# Redesigning a minibinder against a LuxR family regulator

The binder covers a largely helical patch on a LuxR family transcriptional regulator from Flavobacteriales. Nonpolar side chains make up much of this surface, with charged residues and loops along its edges.

Target sequence: MENILDIVIIDDHNIIIEGLEMLLSFEKNVRILKTYNDAYDFLGDLRGQKLLPKILLMDLMMPTINGLDASKIIKKEFPEIRIIILSMNCEPKVIYELIEKIEVEGYLSKKISRTELYTALNEVNKGYVHLSEEAQQALNCFREKIISYPEIKLSCREKEIVDLMINGFSNREISAKLFISESTVETHRKNIYRKTEAHSIPKLIQIVNDLNLLQTI

Starting design, a 66-residue minibinder: MSEEERKFKLFLYYKFSQVDDPEEFLEYLEFYKNLMPEDKKYYEELKEISKKENYKEILKEEIDKI

On the target, Ile15, Ile16, Glu18, Gly19, Leu20, Met22 and Leu23 form a helical face, bordered by His13 and the stretch from Lys110 to Arg114. The binder meets this patch with its first two helices. All structures and outcomes here come from computational predictions of the interface, and none is measured.

## Step 1: F31E

Phe31, on the binder's second helix, rests against the target's Ile16, Leu20 and Lys110. The F31E mutation is predicted to compromise affinity for the target. The variant has no reliable modelled pose, so its contacts are unknown. Glutamate probably pays to shed water beside two nonpolar side chains, a cost the nearby lysine may not repay.

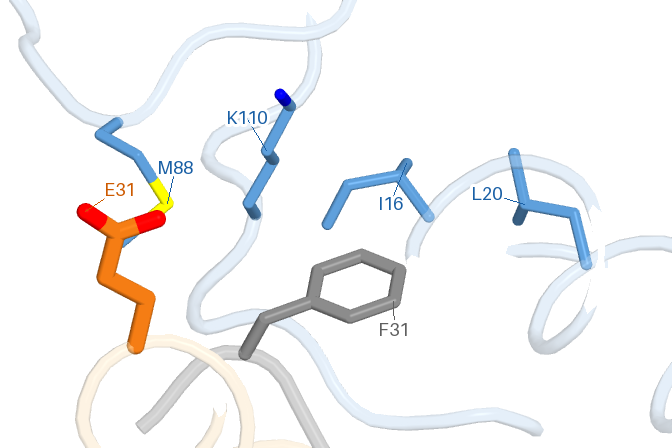
F31E near target Ile16, Leu20, Met88 and Lys110, with the old side chain in gray, the new one in orange and target residues in blue. Here and below, any dashes link polar atoms that lie close in one sampled model; a bond that most other predictions lack is treated as absent in the text.

## Step 2: F16L

Phe16, on the binder's first helix, touches the target's Ile15. Under the F16L variant, interaction with the target is expected to be essentially unaffected. Leu16 makes no lasting contact, while binder Glu4 gains a salt bridge to target Arg114 and binder Lys7 reaches target Phe26. These gains may offset the loss. With no clear advantage, the mutation is not kept.

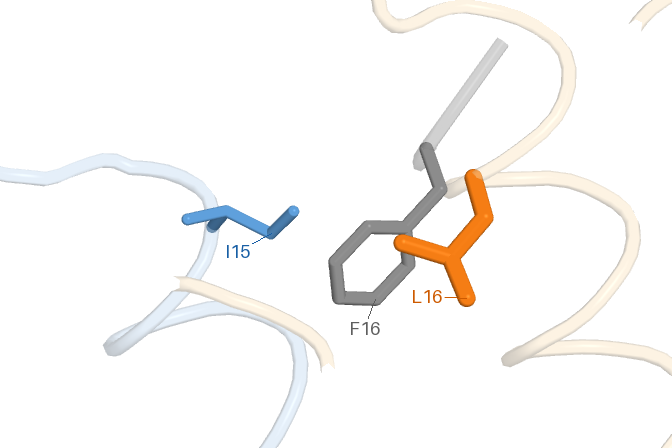
F16L beside target Ile15.

## Step 3: N34D

The binder's Asn34 lies against target Lys111 and hydrogen bonds to its backbone, and a further bond links the backbones of Asn34 and target Arg114. For binding to the target, N34D is predicted to be detrimental. No dependable complex emerges. Aspartate has nearly the same shape but lacks the amide's hydrogen bond donor, which the Lys111 backbone may require.

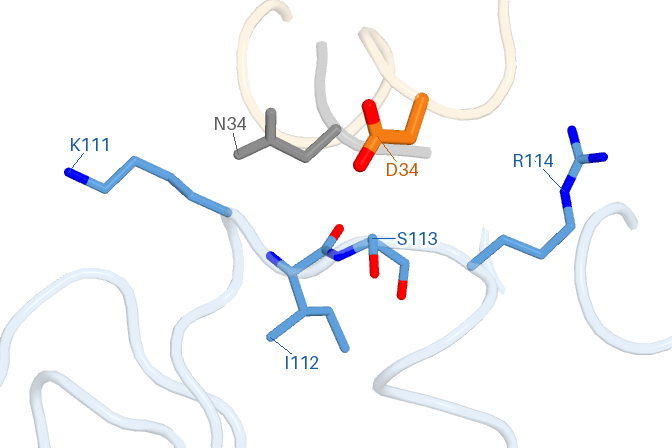
N34D beside target Lys111, Ile112, Ser113 and Arg114.

## Step 4: E4F+F11H+N34Y

Binder Glu4 touches target Phe26, binder Phe11 covers target Glu18, Gly19 and Met22, and binder Asn34 bonds to the target as just described. When E4F+F11H+N34Y is introduced into the best design so far, still the original, predicted binding is weakened. The binder's placement becomes uncertain. Losing a nonpolar ring or an amide could each matter, but the three mutations cannot be judged separately.

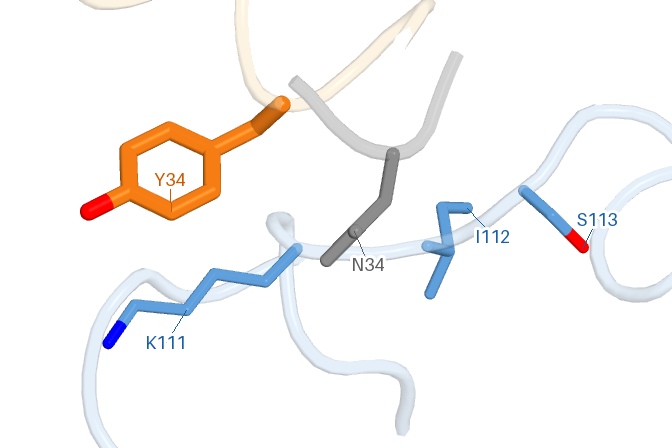
N34Y beside target Lys111, Ile112 and Ser113.

## Step 5: F16E

Here the binder's Phe16, which contacts target Ile15, becomes glutamate. The F16E mutation compromises computed affinity, and the model cannot position the binder reliably. Since leucine is tolerated without touching Ile15, a lost contact is an incomplete explanation. A charge may simply be unwelcome in these nonpolar surroundings.

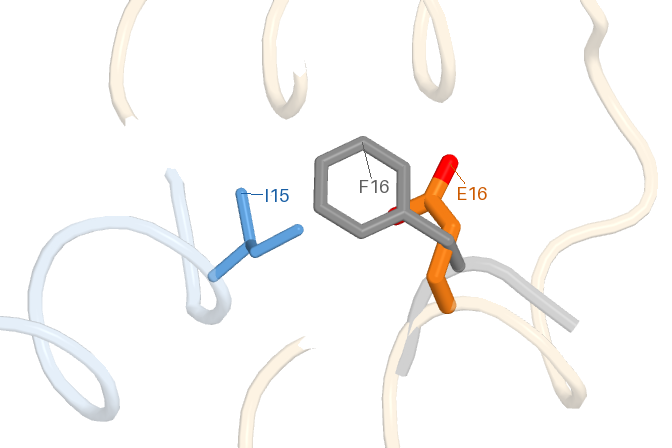
F16E beside target Ile15.

## Step 6: L35E

Leu35, at the end of the binder's second helix, sits against target Leu23. Under the L35E variant, interaction with the target is predicted to be disfavoured. No trustworthy pose is found. Two leucines can shield each other from water, and a carboxylate probably spoils that pairing.

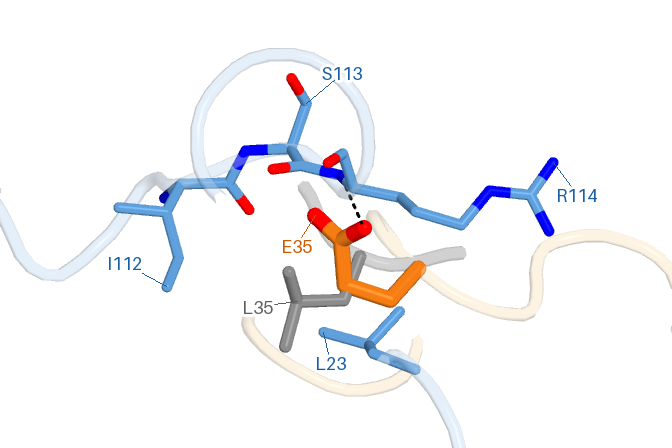
L35E near target Leu23, Ile112, Ser113 and Arg114.

## Step 7: Y32F

The binder's Tyr32 lies over target Ile15 and Gly19 and hydrogen bonds to the target backbone there. For modelled binding, Y32F is beneficial, and it becomes the best design so far.

Phe32 keeps the ring contacts with both residues but gives up the hydrogen bonding. Elsewhere, binder Leu35 reaches target Arg114, while binder Asn34 no longer nestles against target Lys111. Glycine has no side chain and leaves room for a flat ring to approach the helix closely. In this design, the hydroxyl's bonding may not repay the cost of removing it from water.

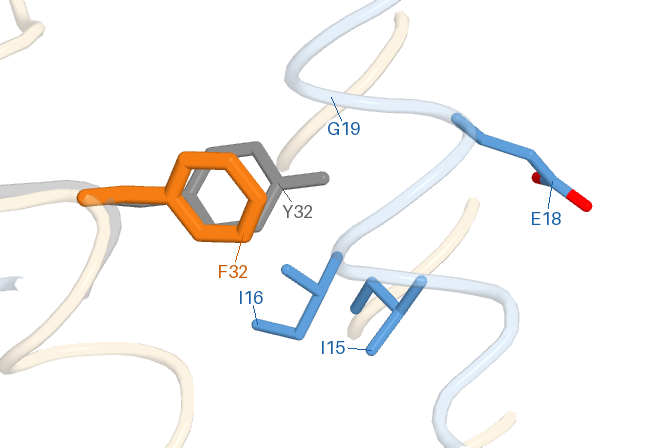
Y32F beside target Ile15, Ile16, Glu18 and Gly19.

## Step 8: F11L+E30K+E38F

Binder Phe11 covers target Glu18, Gly19 and Met22, whereas binder Glu30 and Glu38 have no persistent target contacts. Adding F11L+E30K+E38F to the Y32F design weakens predicted binding. The complex is too uncertain to read. Leucine may cover less surface than the ring does, but removing two negative charges and adding a positive one could also be responsible.

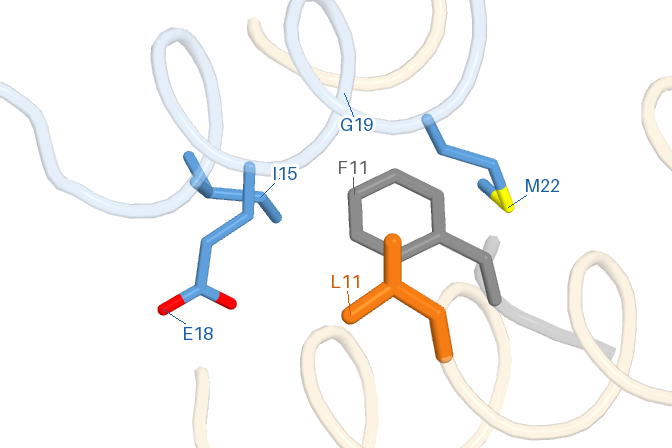
F11L beside target Ile15, Glu18, Gly19 and Met22.

## Step 9: M36F

Met36 sits in the loop after the binder's second helix and makes no steady contact with the target. The M36F mutation is predicted to boost affinity greatly, and it is carried forward with Y32F.

Phe36 settles against target Met22 and Leu23. A broad, rigid ring probably covers this nonpolar spot better than a flexible methionine can. The rest of the interface adjusts too. Binder Lys15, Glu27 and Asn34 gain close contact with target Glu18, Met88 and Lys111, respectively, while binder Glu4, Phe8 and Phe11 lose touch with target Phe26, Leu23 and Gly19.

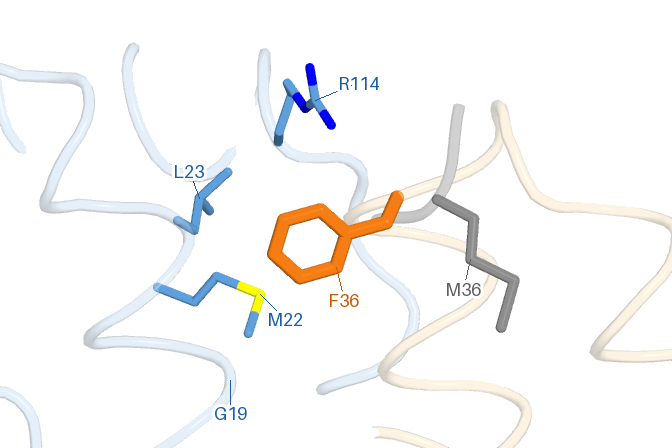
M36F near target Gly19, Met22, Leu23 and Arg114.

## Step 10: F32L

The binder's Phe32 spans target Ile15 and Gly19. Under the F32L variant, interaction with the target is expected to be strongly disfavoured. Leu32 still touches Ile15 but no longer reaches Gly19. Being nonpolar is apparently not enough here, since a shorter, branched side chain seems to leave the space above the glycine unfilled.

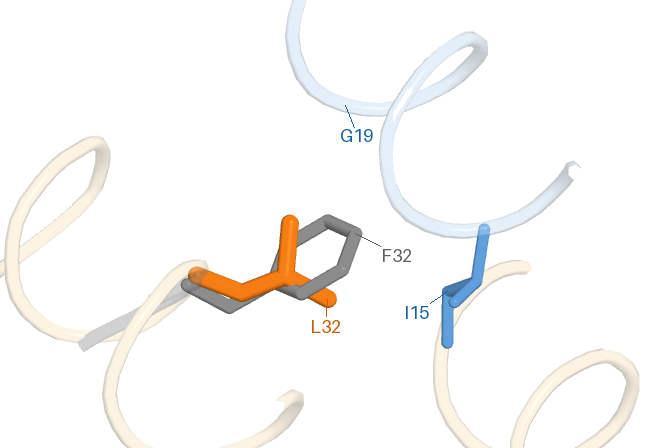
F32L beside target Ile15 and Gly19.

## Step 11: Y28F+F32Y+D39Y

In the best design so far, binder Tyr28 hydrogen bonds to target His13 and touches His13, Ile15 and Ile16. Binder Phe32 covers target Ile15 and Gly19, and Asp39, in the binder's loop, has no lasting target contact. For binding to the target, Y28F+F32Y+D39Y is predicted to be beneficial, and all three mutations are kept alongside M36F.

Phe28 retains the same neighbours without the hydrogen bond, and binder Glu24 now bonds to His13 instead. Tyr32 restores the bonding to the target backbone, while Tyr39 finds no steady partner. No single mutation can take the credit. In particular, this step does not show that tyrosine now beats phenylalanine at position 32, because the other changes could outweigh a cost there.

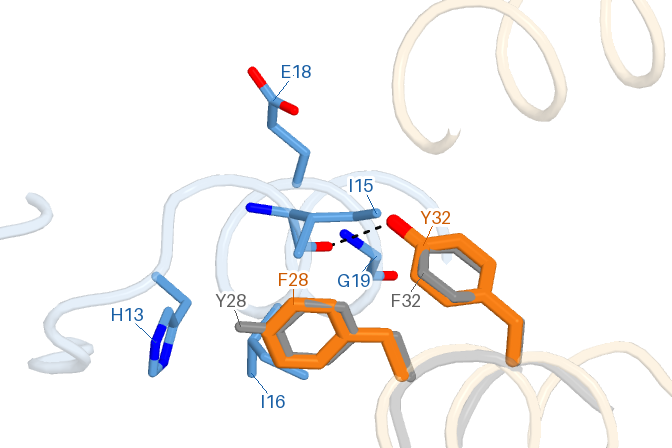
Y28F and F32Y near target His13, Ile15, Ile16, Glu18 and Gly19.

## Step 12: F11Y+F31H+L35K

Binder Phe11 now touches target Glu18 and Met22, and binder Phe31 meets target Ile16, Leu20 and Lys110. Binder Leu35 contacts target Leu23 and Arg114, with a backbone hydrogen bond to the latter. When F11Y+F31H+L35K is introduced, predicted binding is severely weakened. No convincing arrangement of the chains remains. All three mutations add polarity at largely nonpolar contacts, and Lys35 may also repel Arg114, but their shares of the loss are unknown.

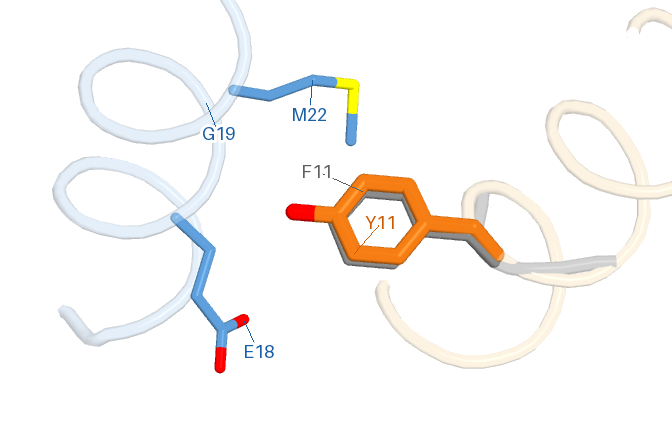
F11Y near target Glu18, Gly19 and Met22, with the variant laid onto the earlier design's pose.

## Step 13: F16V+E27R+Y32H

Binder Phe16 touches target Ile15, binder Glu27 touches target Met88, and binder Tyr32 covers and hydrogen bonds to target Ile15 and Gly19. Together, F16V+E27R+Y32H sharply compromises computed affinity. The model gives no reliable docking. Two large rings shrink and a charge reverses, so several causes are plausible.

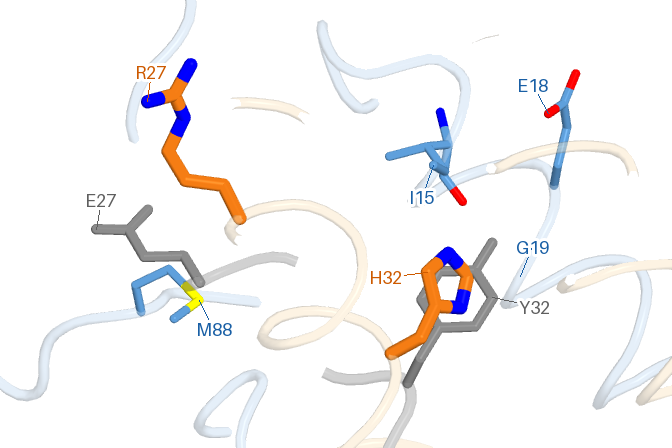
Y32H and E27R near target Ile15, Glu18, Gly19 and Met88.

## Step 14: F16V

This step changes only binder Phe16, the neighbour of target Ile15. Under the F16V variant, interaction with the target is predicted to be heavily disfavoured. The pose is again uncertain. Valine is smaller than leucine and branches next to the backbone, which suits helices poorly, so it may undermine the binder's own structure. This mutation could account for the previous step's loss, though that does not clear E27R or Y32H.

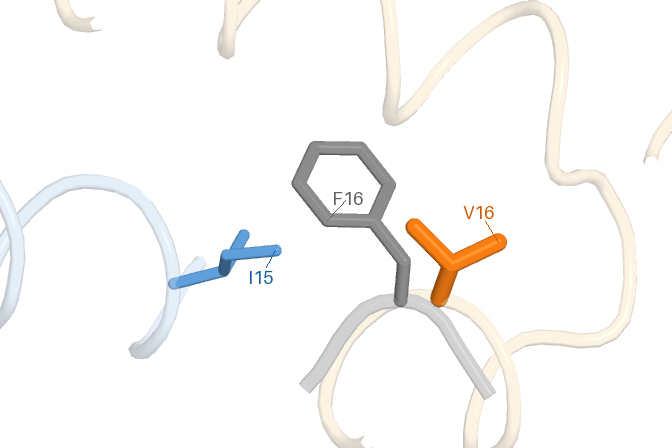
F16V near target Ile15, with the variant laid onto the earlier design's pose.

## Step 15: Y32Q

Binder Tyr32 offers both a ring and a hydroxyl to target Ile15 and Gly19. For modelled binding, Y32Q is highly detrimental. The variant has no well-defined position on the target. Glutamine can form hydrogen bonds but lacks the ring. Taken with the phenylalanine and leucine results, this suggests that the aromatic surface matters most.

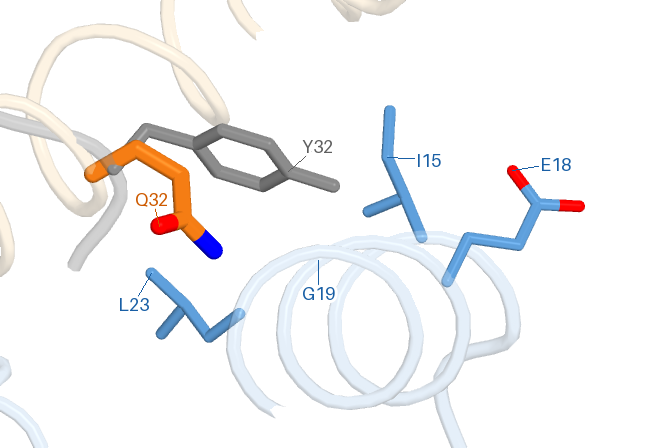
Y32Q near target Ile15, Glu18, Gly19 and Leu23.

## Step 16: F16Y

This mutation adds a hydroxyl to binder Phe16, whose ring touches target Ile15. When F16Y is introduced into the best design so far, binding is predicted to be much weaker.

Tyr16 has no steady target contact. Binder Phe8, Lys15 and Glu24 also lose their links to target Met22, Ile15 and His13, respectively. Binder Glu4 and Lys7 reach target Phe26, and Glu4 forms a salt bridge with target Arg114. The hydroxyl may fit poorly and shift the binder, although the contacts alone do not establish why.

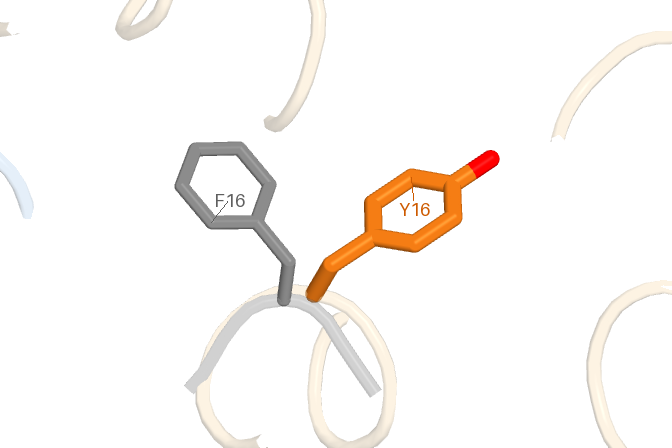
F16Y with the old binder laid onto the new pose, where no target residue is close enough to be drawn.

## The final design

The best design overall comes from step 11. It differs from the start by Y28F+M36F+D39Y, with position 32 back at tyrosine. It is predicted to bind far better than the starting design, and its interface is modelled with confidence.

Final sequence: MSEEERKFKLFLYYKFSQVDDPEEFLEFLEFYKNLFPEYKKYYEELKEISKKENYKEILKEEIDKI

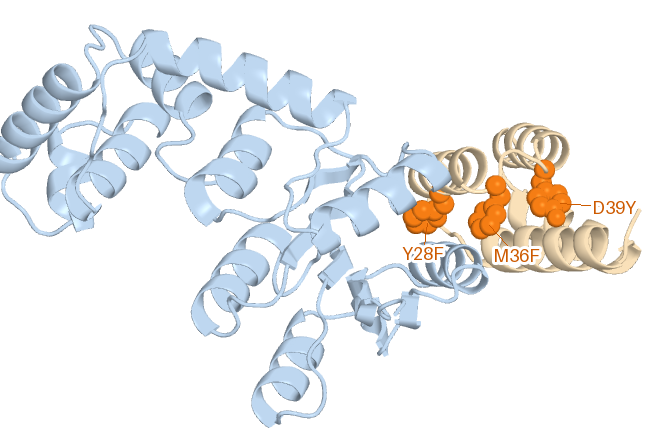
The final complex, with the target in pale blue, the binder in pale orange and the side chains that differ from the start as orange spheres.

## What this target wants from a binder

The predictions favour nonpolar cover along the target's helical face. The clearest preferences are phenylalanine at binder position 36, against target Met22 and Leu23, and phenylalanine or tyrosine at position 32, over target Ile15 and Gly19. Binder Phe31 and Leu35 extend that cover. So do Phe11 and Phe28, though neither position is tested alone. Position 16 favours phenylalanine, with leucine tolerated in the starting design.

Around the edge, the models favour asparagine over aspartate at binder position 34, beside the target's Lys111 backbone. The final complex also pairs binder Lys15, Glu24 and Glu38 with target Glu18, His13 and Arg114, respectively, but the individual value of these contacts is untested.

The predictions argue against negative charge at binder positions 16, 31, 34 and 35, against leucine or glutamine at position 32, and against valine or tyrosine at position 16.